# Fitting a nanobody to a DDE domain-containing protein

How does a binder grip a surface that mixes oily side chains, charged groups and the exposed backbone of a strand? That is the problem at this site on a DDE domain-containing protein from unclassified Candidatus Bathyarchaeota. The structures and binding effects described here may be believable, but all are computed and none is measured.

Target sequence: MPCSHEAVRLWVKKLGQVTVNVEAKHRRMVAVDETKVKADEWCYVWAAMDVDTREPLAVWVSWQRNILHAEAFLRRVLETCTNKPVILVDEGPWYPEALQALGLGWVHRTFGERNRVERWFRP

Starting nanobody: QVQLVESGGGLVQAGGSLRLSCTASGRTSSIYSMAWFRQAPGKEREFLATVHWGTGRTYYMDSVKGRFTISRDKGKNTVYLQMDSLKPEDTAVYYCTALVWDYPYNTYWGQGTQVTVSS

Modelled complex:
Amino acid sequence: MPCSHEAVRLWVKKLGQVTVNVEAKHRRMVAVDETKVKADEWCYVWAAMDVDTREPLAVWVSWQRNILHAEAFLRRVLETCTNKPVILVDEGPWYPEALQALGLGWVHRTFGERNRVERWFRP
Amino acid sequence: QVQLVESGGGLVQAGGSLRLSCTASGRTSSIYSMAWFRQAPGKEREFLATVHWGTGRTYYMDSVKGRFTISRDKGKNTVYLQMDSLKPEDTAVYYCTALVWDYPYNTYWGQGTQVTVSS
Repeated sequence: MPCSHEAVRLWVKKLGQVTVNVEAKHRRMVAVDETKVKADEWCYVWAAMDVDTREPLAVWVSWQRNILHAEAFLRRVLETCTNKPVILVDEGPWYPEALQALGLGWVHRTFGERNRVERWFRP
Repeated sequence: QVQLVESGGGLVQAGGSLRLSCTASGRTSSIYSMAWFRQAPGKEREFLATVHWGTGRTYYMDSVKGRFTISRDKGKNTVYLQMDSLKPEDTAVYYCTALVWDYPYNTYWGQGTQVTVSS
């Protein structure tokens, strides 16, 4: 059953438009996160941001949170980088194996950090 | 809907080789990638390798790099896992998975095929 709620579709499209022409460049640290979004049904929106420039880099939408979605999403992030940045993540169990598969280093987000993706989607 | 059927499992001696196949059927035009997992008795599922469907680019976990090779045949909607230099600790049920754009992205799983590596 597709996640077809029009509001979710529109802001995913808007974020995709912002990220479609992102220039690949050296990036020190990239924050990634995912948040649960209600449309007709619940789904997950994954997003990435360059910590230094605040530039949104990539978006991914999925029915699950698992290593396959994480790996695919992180590959989209790497397309915006000329190097392998350090990835700033939460404690999701899907991240360590996906990061290892792509040869990426990571640090865990501390409580209260302002780079959380859910804050990007608040009205 | 996408259905995945694995084949090629069986009993093999340590040091031997085995080739697994997994064929996708149904709404297969939007496959993004396919992958292999395994689950040994009493353990959690372990991700092994993935192949991007469009480019054929592959990624491997360190535990199998150099011994296992993932490949795909787009014309047959089939992914393969060539397993060489098998060890008893490779004994597990092997699962095929597909990452598919199904409004939004979704994962599909096969029912698994048993691989048993004897000493």

Numbering runs sequentially along each chain rather than by an antibody scheme. Every change is in the binder, and each mutant is compared with the parent, the best design so far.

## L to S at position 99, Y to F at position 105

What happens when CDR3 exchanges a leucine for serine and a tyrosine for phenylalanine?

Predicted affinity is much lower, and no reliable pose emerges. The parent's L99 rests against target W60, L68 and H69, while its Y105 pairs backbones with target V61 and W63. Serine probably leaves the oily patch poorly covered, though F105 may share the blame.

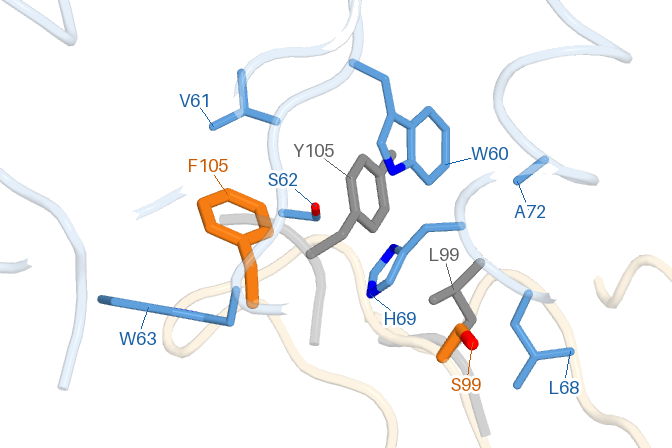
L to S at position 99 and Y to F at position 105, overlaid on the parent's pose near target W60, L68 and H69, with old side chains gray, new ones orange and target residues blue. Here and below, any dashes link polar atoms that lie close in one sampled model; a bond that most other predictions lack is treated as absent in the text.

## T to H at position 50, Y to N at position 105

What does a ring in CDR2 do alongside a smaller CDR3 residue?

Predicted affinity is about the same, so the parent stays. Binder H50 only grazes the target, as threonine does. Binder N105 keeps the backbone pairing and adds a hydrogen bond to target V61, while binder D102 and Y103 lose theirs to target W63. The pairing evidently needs no aromatic ring.

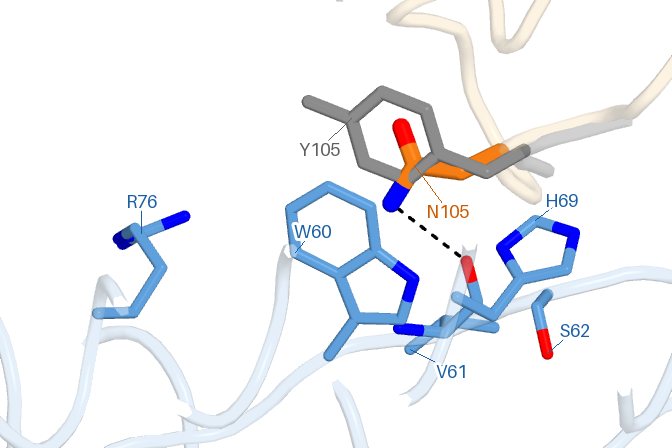
Y to N at position 105, beside target W60, V61 and S62.

## Y to F at position 103, N to Y at position 106

How does CDR3 respond to losing one hydroxyl and gaining a phenol?

The mutant has much lower predicted affinity and cannot be placed with confidence. The parent's Y103 bonds to target W63 through backbone, which phenylalanine retains. Suspicion falls more on position 106, where tyrosine replaces a compact amide bonded to target Q64.

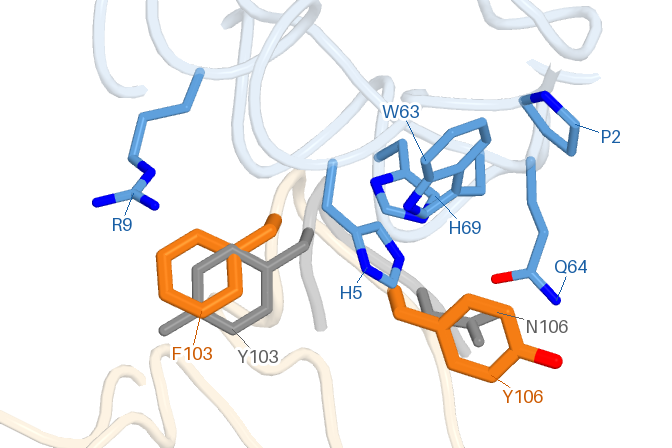
Y to F at position 103 and N to Y at position 106, near target R9, W63 and Q64.

## Y to S at positions 59 and 105

What if CDR2 and CDR3 each trade a tyrosine for serine?

Predicted affinity is higher, and this mutant becomes the parent. Binder S59 gives up packing on target L102, keeps A101 and hydrogen-bonds to R75. Binder S105 preserves the backbone pairing and adds hydrogen bonds to target W60, H69 and V61. Small hydroxyls seem to suit these polar partners, but either change could drive the gain.

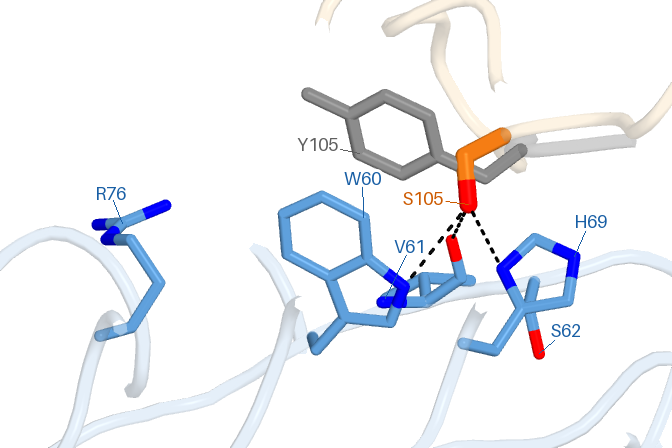
Y to S at position 105, with target W60, V61 and H69.

## H to N at position 52, S to Y at position 59

How does CDR2 fare with an amide for a histidine and its tyrosine restored?

Predicted affinity falls far lower. Binder N52 sits closer against target R75 than histidine does, and binder Y59 packs on target R75, A101 and L102. The serine's hydrogen bond to R75 disappears, and the extra packing apparently cannot compensate.

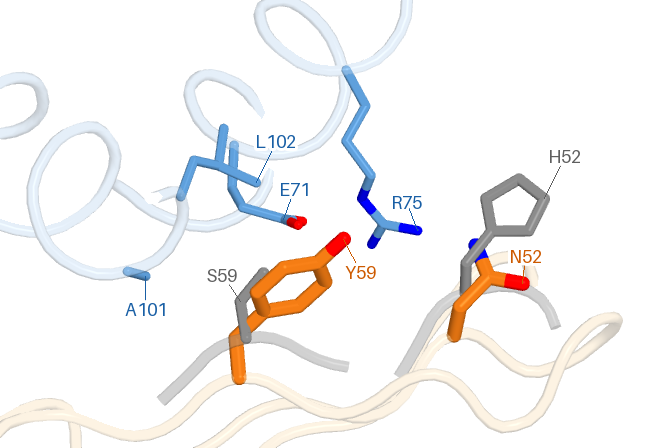
H to N at position 52 and S to Y at position 59, around target R75, A101 and L102.

## W to E at position 101, N to S at position 106

What comes of an acid and a serine in CDR3?

Higher predicted affinity makes this the new parent. Binder E101 packs on target W60, as tryptophan does, and adds a salt bridge to target R76. Binder S106 keeps the hydrogen bond to target Q64 but loses packing on W63. The charge pair is a likely contributor, although neither change is tested alone.

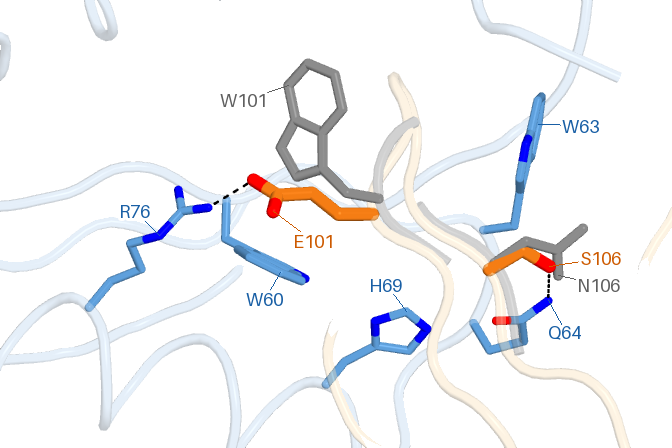
W to E at position 101 and N to S at position 106, with target W60, Q64 and R76.

## Y to E at position 32, T to L at position 107

What follows from an acid in CDR1 and a leucine in CDR3?

Predicted affinity is far lower, with no dependable pose. The parent's Y32 covers target W60 and A72, and its T107 hydrogen-bonds to target Q64 and N66. Glutamate lacks the broad ring and leucine the hydroxyl, so either loss could matter.

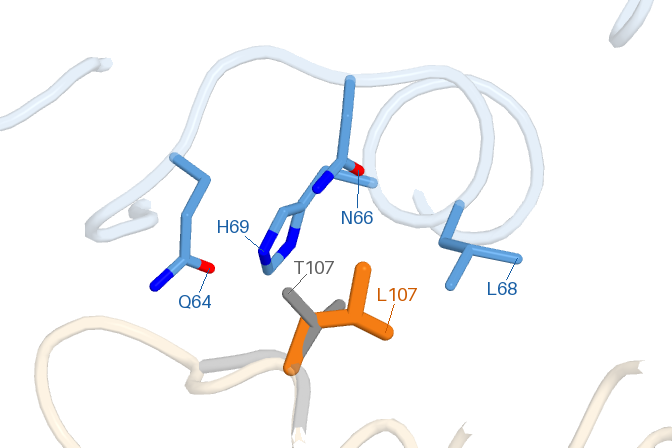
T to L at position 107, superimposed on the parent's pose near target Q64, N66 and H69.

## L to V at position 99, T to D at position 107

How do a shorter hydrophobe and a short acid affect CDR3?

Predicted affinity is higher, and both changes pass into the next parent. Binder V99 keeps leucine's packing on target W60 and L68 but releases H69. Binder D107 retains hydrogen bonds to target Q64 and N66 and gains one to H69, while binder W109 meets target L68. Valine may make room for aspartate to engage the histidine.

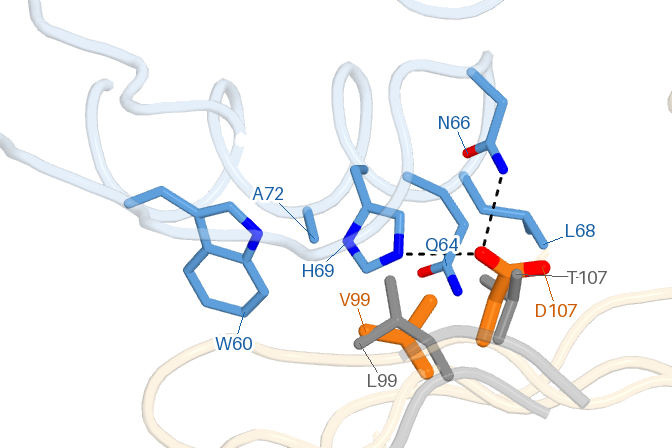
L to V at position 99 and T to D at position 107, around target W60, N66, L68 and H69.

## S to W at position 59, P to I at position 104

What do larger hydrophobic residues bring to CDR2 and CDR3?

They give much lower predicted affinity. Binder W59 spreads over target R75, A101 and L102 without serine's hydrogen bond to R75. Binder I104 touches the same target residues as proline, C43 and V61 through W63, but may brace the loop less well.

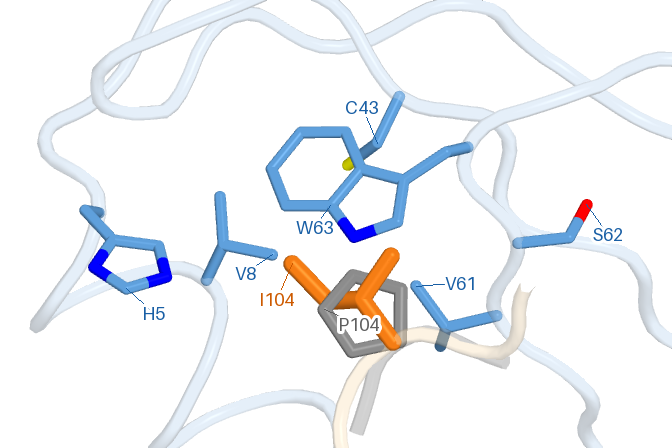
P to I at position 104, against target C43, V61 and W63.

## S to R at position 59, S to D at position 106

What happens when CDR2 gains a positive charge and CDR3 a negative one?

Predicted affinity is lower. Binder R59 puts a like charge beside target R75, probably replacing a hydrogen bond with repulsion. Binder D106 bonds to target Q64, which the parent's serine now only brushes, but binder D107 loses its backbone bond there.

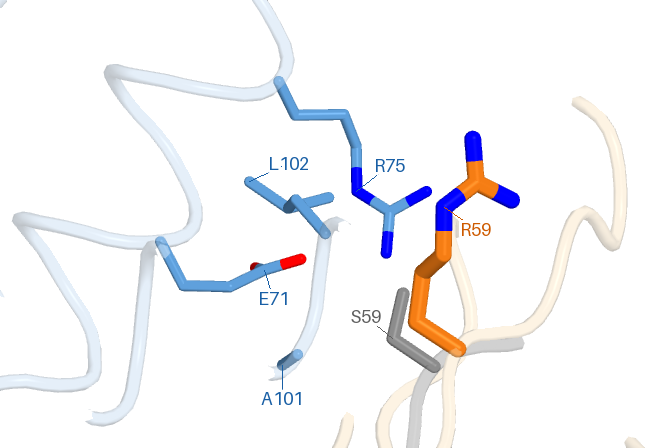
S to R at position 59, near target E71, R75 and A101.

## A to L at position 35, D to L at position 107

How does the binder take to leucines in CDR1 and CDR3?

Predicted affinity ends up much lower, and the pose is uncertain. The parent's A35 hardly reaches target L68, whereas its D107 hydrogen-bonds to target N66 and H69. A leucine side chain cannot make those bonds, which points toward position 107.

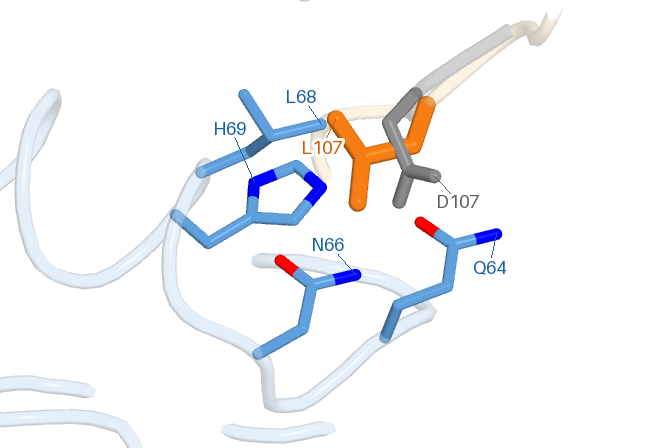
D to L at position 107, placed on the parent's pose beside target Q64, N66 and H69.

## S to P at position 105, D to S at position 107

What does moving a serine along CDR3 and adding a proline do?

Predicted affinity is far lower, and no convincing complex forms. Proline lacks a backbone NH, so it probably breaks the pairing of binder S105 with target V61 and W63. Serine at 107 also removes the carboxylate facing target N66 and H69.

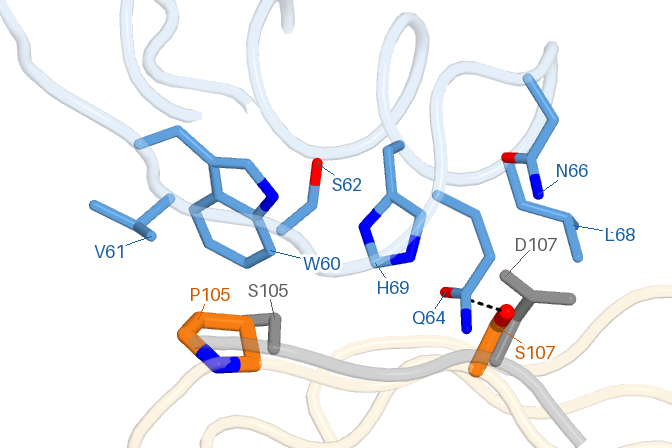
S to P at position 105 and D to S at position 107, with target V61, N66 and H69.

## S to P at position 59, P to F at position 104

What if CDR2 acquires a proline while CDR3 trades one for phenylalanine?

The result is lower predicted affinity. Binder P59 keeps target A101 but cannot hydrogen-bond to R75, and binder F104 loses proline's contact with target S62. The binder's framework residues F47 and M61 also come away from target A101, suggesting a looser fit.

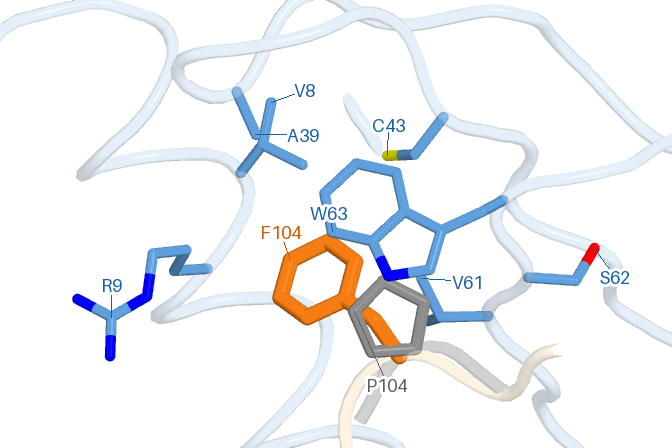
P to F at position 104, beside target C43, V61 and W63.

## S to F at position 59, V to T at position 99

How does a phenyl ring in CDR2 combine with a hydroxyl in CDR3?

Predicted affinity is much lower. Binder F59 touches target A101 but forfeits the bond to R75. Binder T99, though valine's size, merely skims target W60 and L68, perhaps because a hydroxyl suits that oily surface poorly.

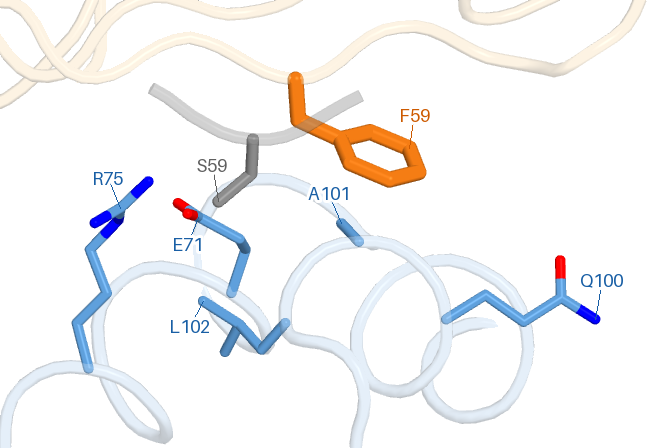
S to F at position 59, near target R75, A101 and L102.

## S to G at position 106, D to P at position 107

What do neighboring glycine and proline residues do in CDR3?

This mutant's predicted affinity is far lower, with no trustworthy pose. The parent's S106 makes little contact, but its D107 bonds to target Q64, N66 and H69. Proline removes both the carboxylate and the backbone NH, and glycine may loosen the loop.

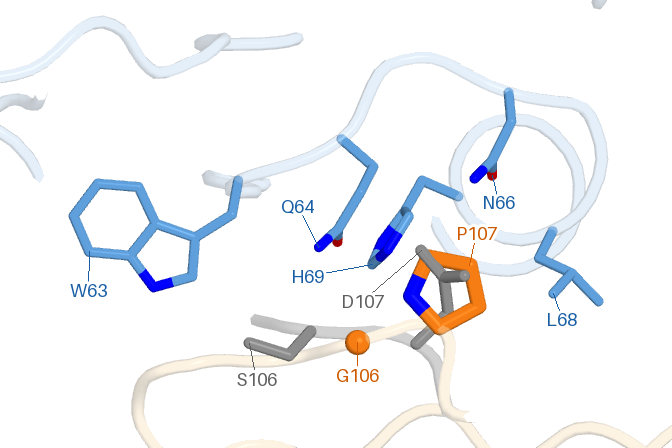
S to G at position 106 and D to P at position 107, set on the parent's pose near target Q64, N66 and H69.

## A to F at position 35, S to F at position 106

What is the effect of phenylalanines in CDR1 and CDR3?

Much lower predicted affinity follows, and the model finds no secure placement. The parent's A35 lightly touches target L68, and its S106 lightly touches target W63, Q64 and H69. Sparse contact need not mean spare room, and either ring may crowd the interface.

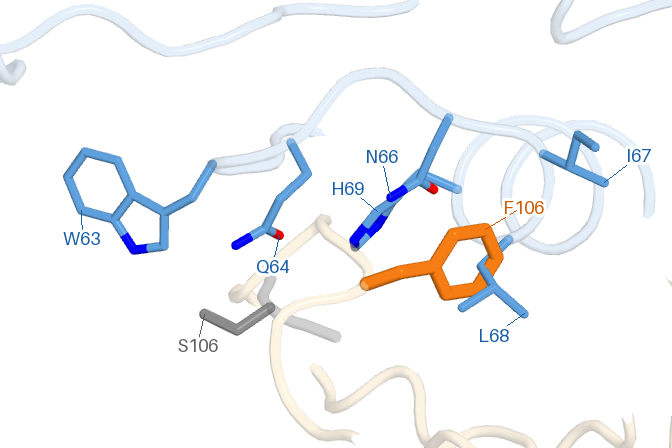
S to F at position 106, overlaid on the parent's pose among target W63, Q64 and H69.

## V to T at position 99, D to E at position 107

How much do conservative changes in CDR3 matter?

Predicted affinity is far lower. Binder T99 again makes only glancing contact with target W60 and L68. Binder E107 keeps the bond to target N66 but loses those to Q64 and H69, so length seems to matter as well as charge.

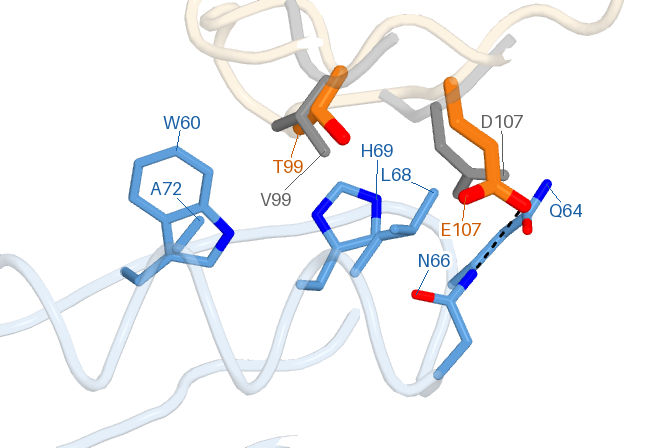
V to T at position 99 and D to E at position 107, around target W60, N66, L68 and H69.

## A to L at position 35, S to T at position 106

What does leucine in CDR1 do when paired with threonine in CDR3?

Predicted affinity is essentially unchanged, and the parent stays. Binder L35 packs on target L68 and binder T106 bonds to target Q64, perhaps offset by binder D107 losing its backbone bond to Q64. Since L35 is tolerated here, leucine at 107 is the likelier cause of their earlier joint loss.

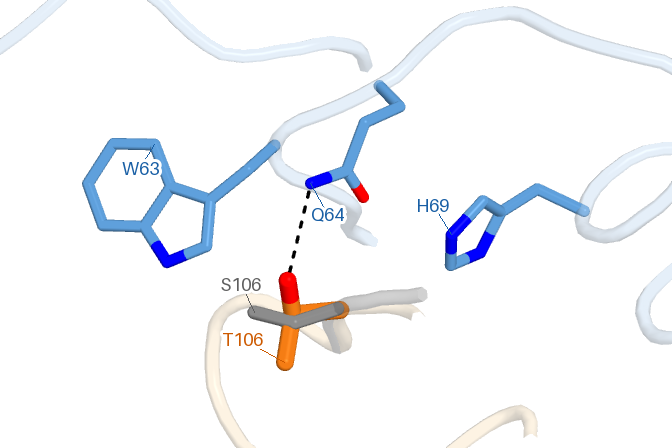
S to T at position 106, with target W63, Q64 and H69.

## What this target wants from a binder

The best design carries S59, V99, E101, S105, S106 and D107. Its predicted affinity is much higher than the starting nanobody's, and its interface is modelled with confidence.

Final sequence: QVQLVESGGGLVQAGGSLRLSCTASGRTSSIYSMAWFRQAPGKEREFLATVHWGTGRTSYMDSVKGRFTISRDKGKNTVYLQMDSLKPEDTAVYYCTAVVEDYPSSDYWGQGTQVTVSS

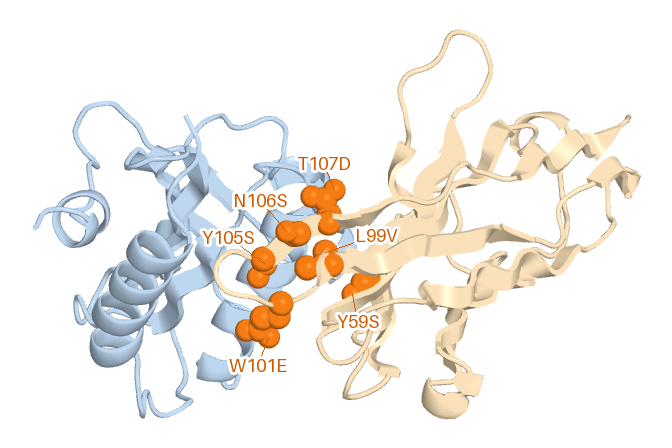
The final complex, with the target pale blue, the binder pale orange and side chains that differ from the start as orange spheres.

Because changes come in pairs, each preference is an inference. The predictions favor a CDR3 that pairs backbones with target V61 and W63, with proline at binder position 104 and a small polar residue at 105. They favor valine or leucine at 99 and tyrosine at 32 to cover the patch around target W60, L68 and A72.

Around that patch, they favor well-placed polar groups in the binder: serine at 59 for target R75, glutamate at 101 for target R76, and aspartate at 107 for target N66 and H69. Position 106 does best with serine or threonine.

The predictions argue against bulky or positive residues at binder position 59, polar ones at 99, proline at 105, aromatic rings at 106, and leucine, proline or a longer acid at 107.